Reading the edits on a nanobody against a GAF domain-containing protein

The chemical problem at this site is that it is greasy and strongly charged at once. The target is a GAF domain-containing protein from Pseudomonadota; GAF domains are a widespread family, many of which bind small molecules. The binder is a nanobody, a single antibody domain that reaches its target mainly through three loops, CDR1 to CDR3. Each effect on binding described here was computed from how a structure prediction model scored the modelled interface, and the structures are models too; nothing was measured.

Target sequence: MSTLLCKVMAFQPQEGDFLMIAGVGWKPGYVGHARAGADLESPAGFAFQTRRAVISNHLQAEARFRTPRILADHNVKRAINVVLLVADEPYGVLEVDSPLDGRFTEADLAFMRPLPIS

Starting nanobody: QVQLQESGGGLVQAGGSLRLSCAVSGSISSFIILDWYRQAPGKQRELVASLIRGQPAEYADSVKGRFTITRDNAKNTVYLQMNSLKPEDTAVYYCHALRLGSSGRVPSEDYWGQGTQVTVSS

Computed backbone of the complex, before any changes:
């Protein structure tokens, strides 16, 4: 928990993918520039399209999703993704990541879900 | 416009069984998620059971081993078999479906039924 990373991935309608528009803990050059797929085979894409939070506590053994390049580049082992809604429409995803062994739980979602964006 | 219609609710004694049906007016195979939710008076709506394409069925802990979600693509129908019913299962049960969004166009479309009452007497 002392080494958590977090980011906001905003969906880009014209490109059809995500752009990292905000974040903490990422290497220089990522925020404002890093992109990731928004399809159902990524944790963030799945959370975005289904509006279901995704808890991935073992990314290296994850069968549901491909691990995004951004997470691999930072040796992220676990992640939690929650859709961000603006005026009830999906805008993007809030993601919390950790390179350390551990467990995200449903209790952690409670701190993320009621995060309105005006 | 896709419509979802639940049926099969009713009054049942504790320990009994009910089978809920959700008829879908469109092709059920176009949906990536087919769910049952429930909402008891004064409580938030909660997910009960979920069919997600390519994944095993998932259940709320409170219903595991007692409820089974299935689908019949030929009849465009989703079912919830509810066994060993308890008074705590009393709620309005809602069918929910989510259609896959196109790459580059988001978001996915979700649809809700009107609900069917299930009442379990002690």
């Amino acid at each position: 928990m002392s080494t958590l990373l977090c980011k906001v991935m905003a969906f880009q309608p014209q490109e059809g993918d995500f752009l990292m528009i905000a974040g903490v803990g990422w290497k220089p050059g990522y925020v404002g520039h890093a992109r990731a797929g928004a399809d159902l085979e990524s944790p963030a894409g799945f959370a975005f399209q289904t509006r279901r939070a995704v808890i991935s506590n073992h990314l290296q053994a994850e069968a549901r999703f491909r691990t995004p390049r951004i997470l691999a580049d930072h040796n992220v082992k676990r992640a939690i993704n929650v859709v961000l809604l603006v005026a009830d429409e999906p805008y993007g995803v809030l993601e919390v990541d950790s390179p350390l062994d551990g467990r995200f739980t449903e209790a952690d979602l409670a701190f993320m879900r009621p995060l309105p964006i005006s | 416009q896709v419509q979802l219609q639940e049926s099969g609710g009713g009054l049942v004694q504790a320990g009994g069984s009910l089978r809920l049906s959700c008829a879908v007016s469109g092709s059920i195979s176009s949906f990536i998620i087919l769910d049952w939710y429930r909402q008891a008076p004064g409580k938030q709506r909660e997910l009960v059971a979920s069919l997600i394409r390519g994944q095993p069925a998932e259940y709320a802990d409170s219903v595991k081993g007692r409820f089974t979600i299935t689908r019949d693509n030929a009849k465009n129908t989703v079912y919830l078999q509810m066994n060993s019913l308890k008074p705590e299962d009393t709620a309005v049960y809602y069918c929910h479906a989510l259609r896959l969004g196109s790459s580059g166009r988001v978001p996915s479309e979700d649809y809700w039924g009107q609900g069917t009452q299930v009442t379990v007497s002690s």

Numbering runs sequentially along each chain. On the target, Phe46, Phe48, Gln49 and Thr50 lie in a helix, with Arg51 and Arg52 in the loop just after it. Leu40, Phe11 and Pro90 add more greasy surface, while Asp39 and Glu15 bring negative charge. A binder therefore has to bury hydrophobic side chains without leaving the arginines unpaired. In the starting model, the nanobody's Asp35 and Asp110 formed salt bridges with target Arg52 and Arg51, Ser50 hydrogen-bonded to Arg52, and Ile32, Ile33, Ile52, Leu98, Leu100 and Pro107 supplied the greasy contacts. Each trial below edited the incumbent, the best design so far.

1. The first trial was L98I/R105K, both in CDR3. Leu98 had packed against target Thr50, and Arg105 had only brushed Phe11. Predicted affinity was higher, so both edits were carried forward. Ile98 now reached Arg51 as well as Thr50, Lys105 stayed lightly placed near Phe11 and Gly16, and the binder's Pro107 gained contact with Phe11 and Phe48. The added greasy contact may have helped, but the two edits cannot be separated.

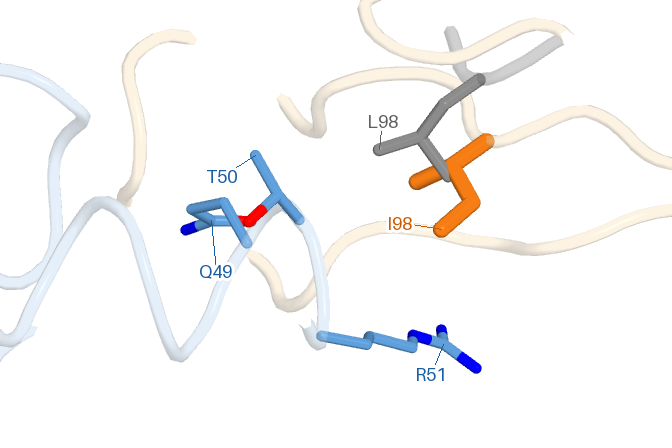
Close-up of L98I with target Gln49, Thr50 and Arg51; the old side chain is gray, the new one orange and the target's residues blue. Only one of the repeated predictions is pictured each time, with dashes for its possible hydrogen bonds; the description keeps to bonds found in a majority of the models.

2. Next came D35Y/L100M/G104T. Asp35 in CDR1 held the salt bridge with Arg52, Leu100 sat against Leu40 and Gln49, and Gly104 lightly touched Gly16, Asp39 and Gln49. The variant came out far behind in the prediction, and the incumbent stayed. The model was not sure enough of the variant's placement for new contacts to be read. Tyr35 cannot replace the negative charge facing Arg52, which is a plausible cause, though three edits were tangled together.

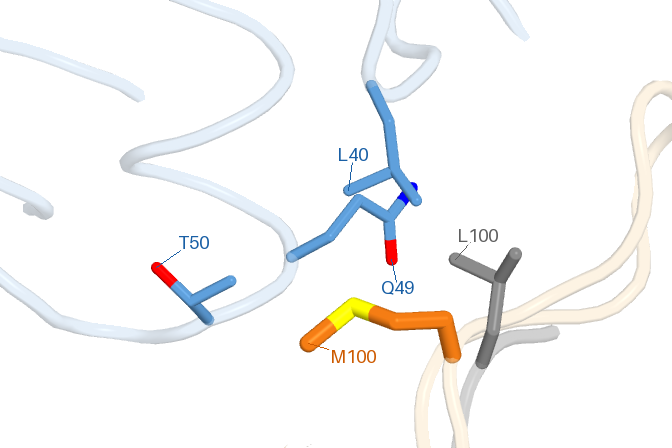
Close-up of L100M, with the variant laid onto the earlier design's pose, beside target Leu40, Gln49 and Thr50.

3. S50R/G104N paired CDR2 with CDR3. Ser50 had hydrogen-bonded to Arg52, and Gly104 made the same light contacts as before. This pair was predicted to diminish binding severely, and neither edit was kept. Again the variant's contacts could not be trusted. Arg50 would place positive charge near the target's own Arg52, so repulsion is a reasonable guess, but Asn104 may share the blame.

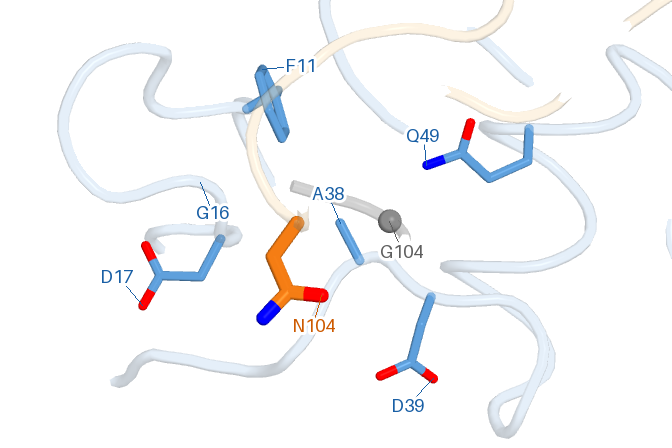
Close-up of G104N, with the variant laid onto the earlier design's pose, beside target Phe11, Gly16, Asp17, Ala38, Asp39 and Gln49.

4. I98D/K105Y changed two CDR3 positions. Ile98 rested on Thr50 and Arg51, while Lys105 sat lightly by Phe11 and Gly16. Predicted affinity was far lower, and the incumbent was unchanged. No reliable new contacts emerged. Asp98 trades a greasy side chain for a charged one that is costly to bury, which may have outweighed any attraction to Arg51; the part played by Tyr105 is unknown.

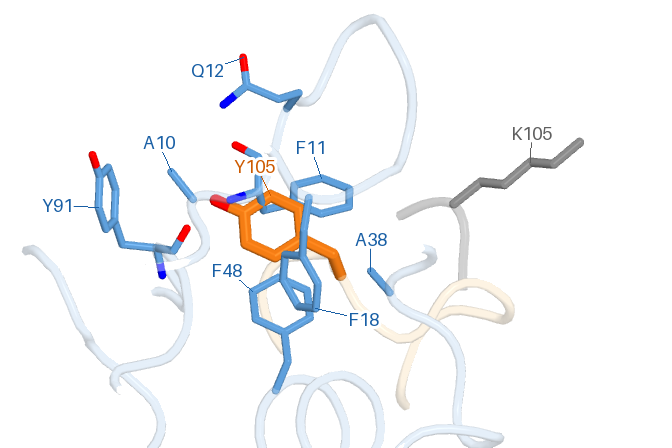
Close-up of K105Y, with the variant laid onto the earlier design's pose, beside target Ala10, Phe11, Gln12, Phe18, Ala38, Phe48 and Tyr91.

5. K105R/P107S followed. Lys105 had its light contacts with Phe11 and Gly16, and Pro107 was packed against Phe11 and Phe48. The double edit came out far behind in the prediction and was dropped. Its placement was too uncertain to describe. Arg105 had already been present in the starting design, so suspicion leans towards Ser107, a small polar residue facing two phenylalanines, but this trial does not prove it.

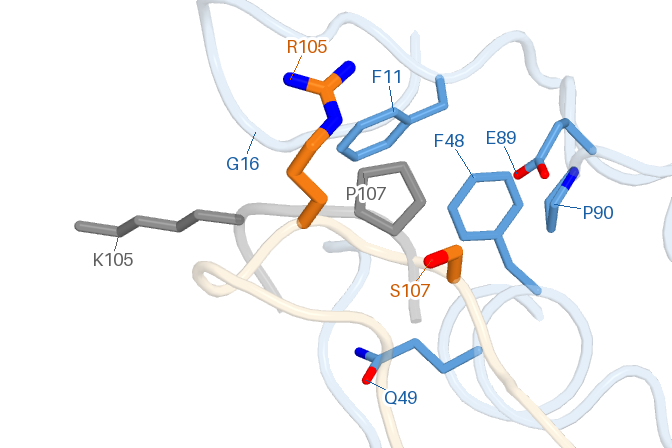
Close-up of P107S and K105R with target Phe11, Gly16, Phe48, Gln49, Glu89 and Pro90.

6. G101V was a single edit in CDR3, where Gly101 had just grazed Gln49. Predicted affinity was lower, and Gly101 stayed. Val101 itself made no lasting contact. Around it, Val106 gained Pro90 and Pro107 gained Gln49, but Ile32 lost its contact with Gln49 and Ser108 lost a backbone hydrogen bond to that residue. The bulkier, branched side chain may have shifted the loop.

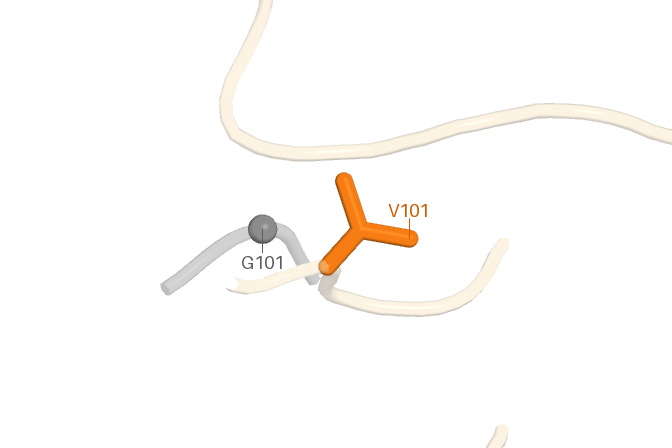
Close-up of G101V, with no target residue close enough to be drawn.

7. V106R was also made alone. Val106, in CDR3, had touched Phe11 and Gln49 only lightly. The edit was predicted to boost binding, and Arg106 joined the incumbent. The new side chain still made no more than slight contact with Phe11, so the listed contacts do not explain the gain.

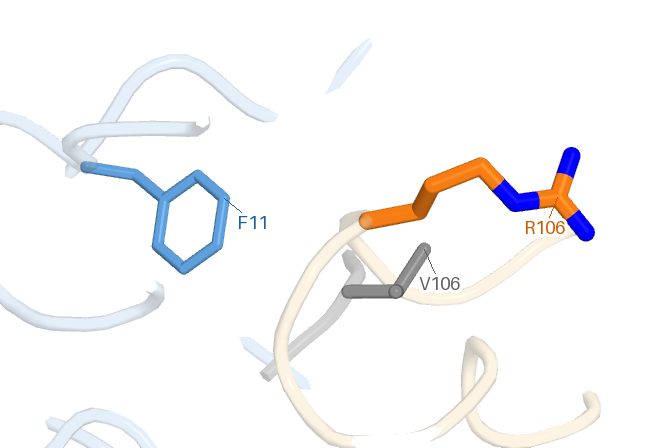
Close-up of V106R with target Phe11.

8. K105R/D110P came next. Lys105 now lay lightly against Phe11 and Pro13, while Asp110 both packed on Arg51 and formed a salt bridge with it. The result was a far lower predicted affinity, and both edits were discarded. The new contacts could not be assigned with confidence. Pro110 carries no charge to pair with Arg51, a likely but unisolated reason.

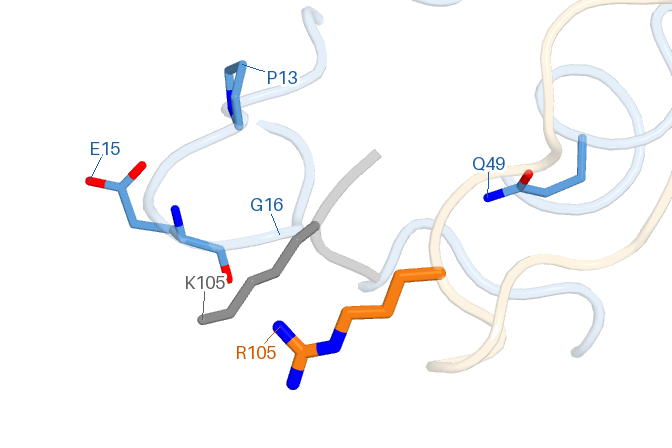
Close-up of K105R, with the variant laid onto the earlier design's pose, beside target Pro13, Glu15, Gly16 and Gln49.

9. I32L/I98D joined CDR1 and CDR3. Ile32 was nestled among Leu40, Gln49 and Thr50, and Ile98 was against Arg51. The pair was predicted to diminish binding by a large margin, leaving the incumbent in place. There was no dependable pose to interpret. Ile to Leu is a mild change, so the buried charge of Asp98 is the easier suspect, yet Leu32 was never tested alone.

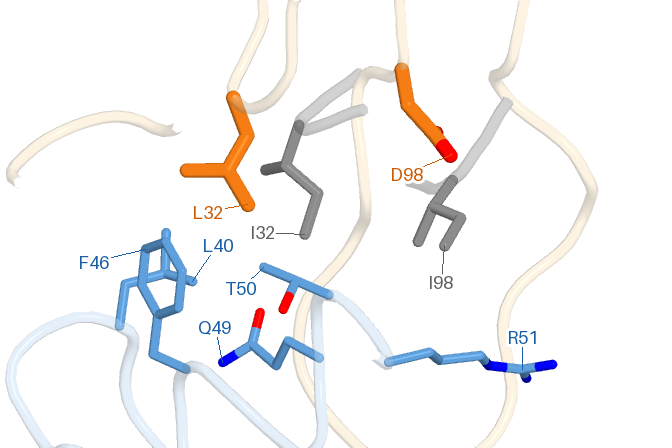
Close-up of I32L and I98D with target Leu40, Phe46, Gln49, Thr50 and Arg51.

10. I98Y/S108V altered two more CDR3 contacts. Ile98 packed on Arg51, while Ser108 hydrogen-bonded to Gln49 and Arg51 through both its backbone and its side chain. In the prediction this variant came out far behind, and it was not kept. Its contacts were unresolved. Val108 has no side-chain hydrogen-bonding group, which could account for part of the loss; the larger Tyr98 could account for some too.

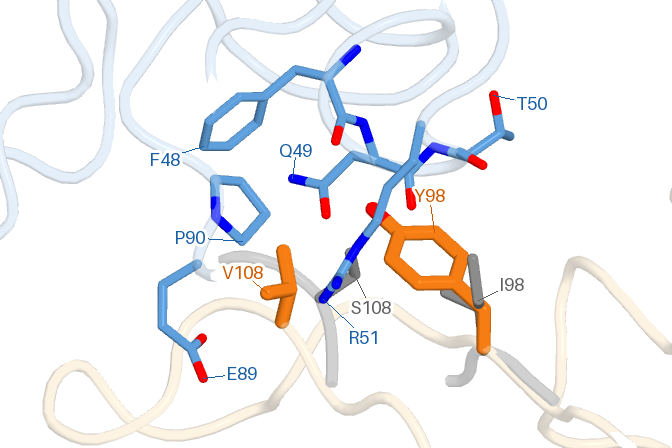
Close-up of S108V and I98Y, with the variant laid onto the earlier design's pose, beside target Phe48, Gln49, Thr50, Arg51, Glu89 and Pro90.

11. S50N/I98R replaced Ser50, hydrogen-bonded to Arg52, and Ile98, packed on Arg51. Predicted affinity was much lower, and the incumbent held. The model gave no clear picture of the new contacts. Arg98 would set positive charge beside Arg51, so repulsion may have contributed, with Asn50 an open question.

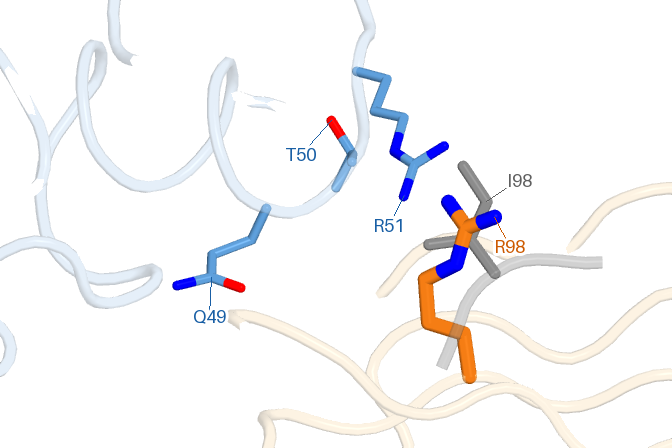
Close-up of I98R with target Gln49, Thr50 and Arg51.

12. I52V/D110N made two conservative-looking swaps. Ile52 in CDR2 lightly touched Phe46 and Arg52, and Asp110 held its salt bridge with Arg51. The variant came out behind in the prediction and was set aside. Val52 packed on Phe46, and Asn110 still lay against Arg51 but without the salt bridge. Losing that charge pair is the likelier reason, though the edits were not separated.

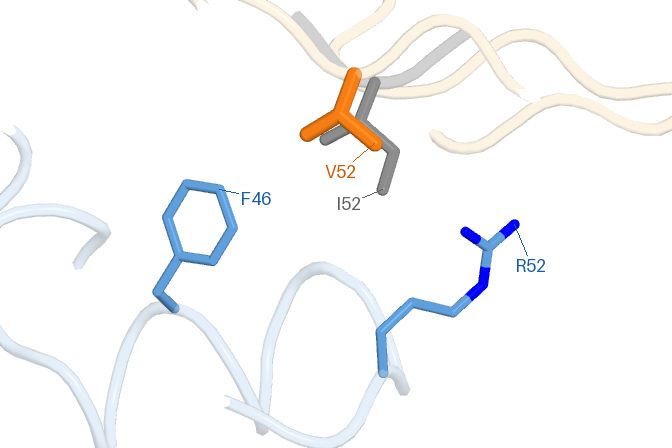
Close-up of I52V with target Phe46 and Arg52.

13. I98L tested one position by itself, with Ile98 starting from its contact with Arg51. The swap was predicted to diminish binding, and Ile98 remained. Leu98 moved to Thr50 and Gln55 regained Arg64, but Pro107 lost Phe11, Ser108 lost packing on Gln49, and Asp110 lost packing on Arg51. The different branching of leucine may have disturbed the neighbouring contacts.

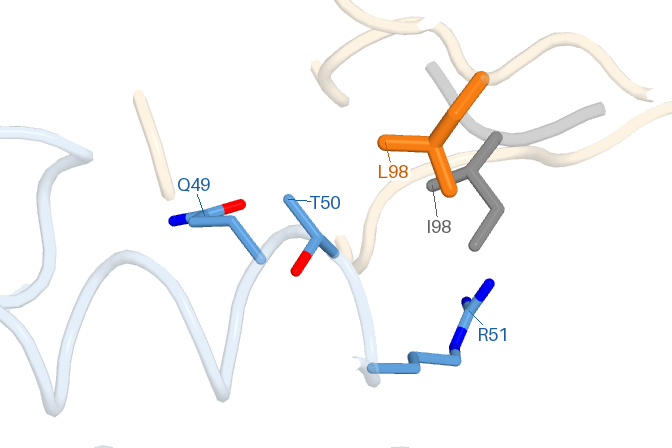
Close-up of I98L with target Gln49, Thr50 and Arg51.

14. I32S/I98E touched two greasy positions: Ile32, set among Leu40, Gln49 and Thr50, and Ile98, on Arg51. Predicted affinity was far lower, so neither edit was retained. No trustworthy contacts were available for the variant. Both changes exchange hydrophobic surface for polar or charged groups, which probably weakened the greasy part of the interface.

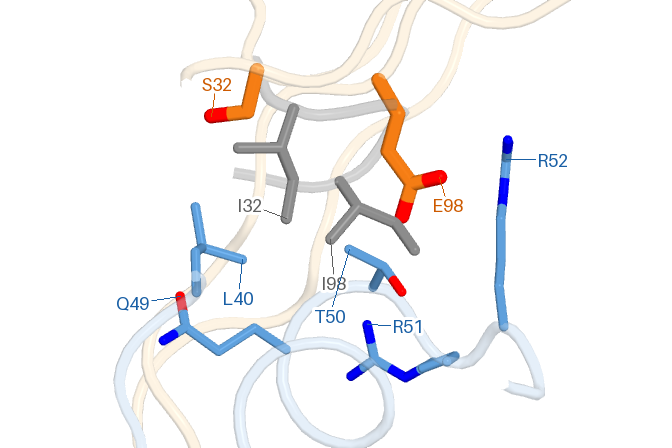
Close-up of I98E and I32S with target Leu40, Gln49, Thr50, Arg51 and Arg52.

15. S50N/G104E returned to Ser50, still hydrogen-bonded to Arg52, and Gly104, which now only skimmed Gly16. This was another variant far behind in the prediction, and the incumbent did not change. Its binding pose was unclear. Glu104 would bring negative charge close to Asp39, a possible source of repulsion, but Asn50 had changed too.

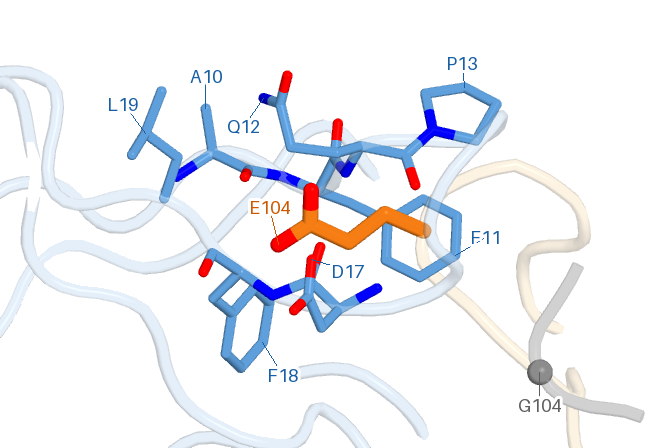
Close-up of G104E, with the variant laid onto the earlier design's pose, beside target Ala10, Phe11, Gln12, Pro13, Asp17, Phe18 and Leu19.

16. I33V/I98L/G104Q combined three edits. Ile33 in CDR1 packed on Thr50 and Arg52, Ile98 on Arg51, and Gly104 barely met Gly16. The trio was predicted to boost binding and became the incumbent. Val33 kept Thr50, Leu98 covered Thr50 and Arg51, and Gln104 packed on Asp39 and Leu40 while its side chain hydrogen-bonded to the backbone of Leu40. Gln104's polar reach is an attractive explanation, but no edit was isolated. I98L had come out behind on its own, so its effect seems to depend on its surroundings.

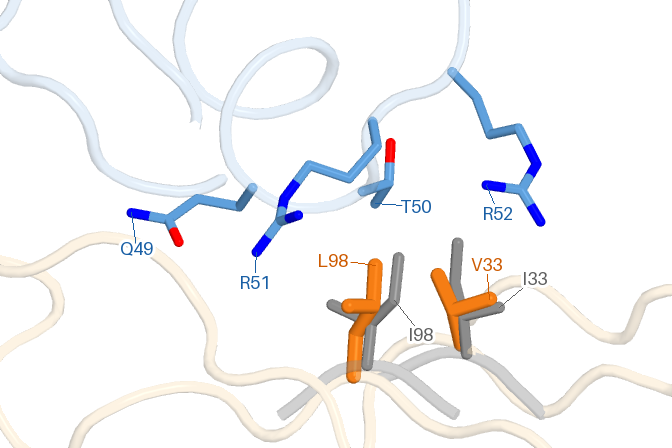
Close-up of I98L and I33V with target Gln49, Thr50, Arg51 and Arg52.

17. G101S/K105R edited CDR3 again. Gly101 had no lasting contact, and Lys105 packed on Gly16. Predicted affinity was higher, and both edits were carried forward. Ser101 still touched nothing steadily, whereas Arg105 kept Gly16 and hydrogen-bonded through its side chain to the backbone of Glu15. That extra bond may have helped, although Ser101's share is unknown.

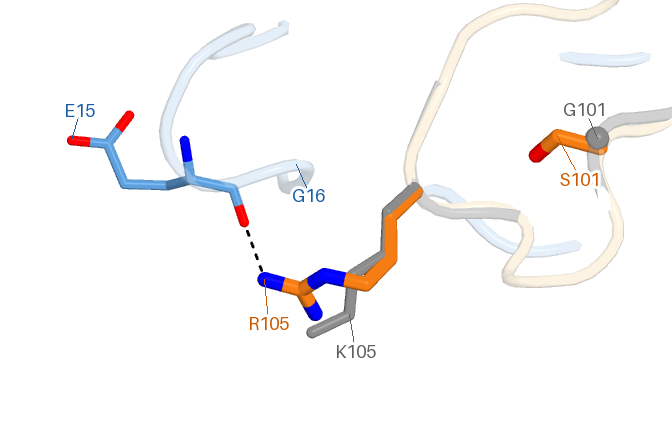
Close-up of K105R and G101S with target Glu15 and Gly16.

18. S108Q was a single edit at the residue whose backbone and side chain both bonded to Gln49 and Arg51. It came out far behind in the prediction, so Ser108 stayed. Gln108 did find partners, bonding to the backbone of Phe48 and to Arg51, and Arg106 formed a salt bridge with Glu89. But the backbone bonds at 108 were gone, Leu100 lost Leu40, and Gln104 lost Asp39 and Leu40. The longer side chain probably did not fit without displacing the loop.

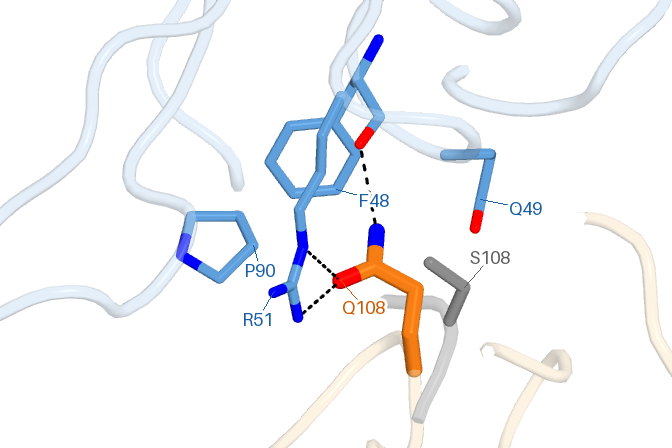
Close-up of S108Q with target Phe48, Gln49, Arg51 and Pro90.

The overall best was therefore the design from trial 17, predicted to bind far better than the start and modelled with a confident interface. Its net changes were I33V, G101S, G104Q and V106R; positions 98 and 105 had returned to their original Leu and Arg.

Final nanobody: QVQLQESGGGLVQAGGSLRLSCAVSGSISSFIVLDWYRQAPGKQRELVASLIRGQPAEYADSVKGRFTITRDNAKNTVYLQMNSLKPEDTAVYYCHALRLSSSQRRPSEDYWGQGTQVTVSS

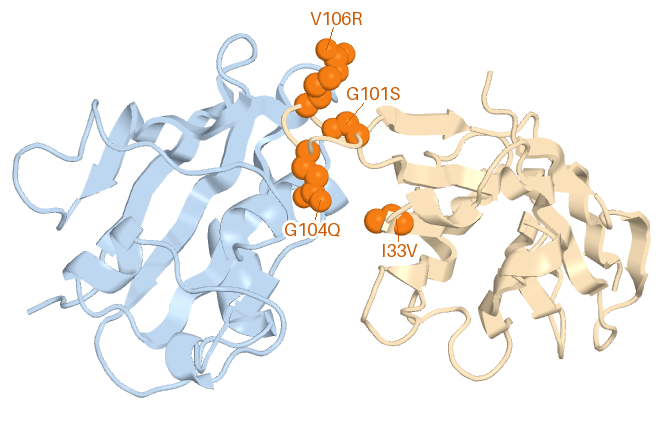
The whole final complex, with the target pale blue, the binder pale orange, and the side chains that differ from the start shown as orange spheres.

What does this target want from a binder? The predictions favor a greasy centre framed by well-placed polar groups. Position 98 should carry a medium-sized aliphatic side chain against Thr50 and Arg51. Leu and Ile each appeared in improved designs, while every variant with Asp, Glu, Arg or Tyr there fell far behind, always alongside another edit. Ile or Val served at 33, and keeping Ile32, Leu100 and Pro107 is the cautious choice, since their replacements were tested only in combinations.

The target's arginines call for matching partners. Asp35 and Asp110 are best kept as acids facing Arg52 and Arg51, and Ser50 is best left small; the evidence for all three comes from joint edits. Ser108 is firmer: the single change to Gln was strongly unfavorable in the prediction, even with new hydrogen bonds, so compactness seems to matter there as well as polarity.

At the edge of the site, Gln104 suits Leu40 and Asp39, whereas Thr, Asn and Glu appeared only in variants that fell far behind. Arg105 can reach the backbone of Glu15, though its benefit was never isolated. Arg106 was favored on its own for reasons the contacts do not show. At 101, Val was unfavorable, while Ser was accepted together with K105R. Above all, the predictions advise against burying charge at 98, removing the acids that face the arginines, or enlarging Ser108.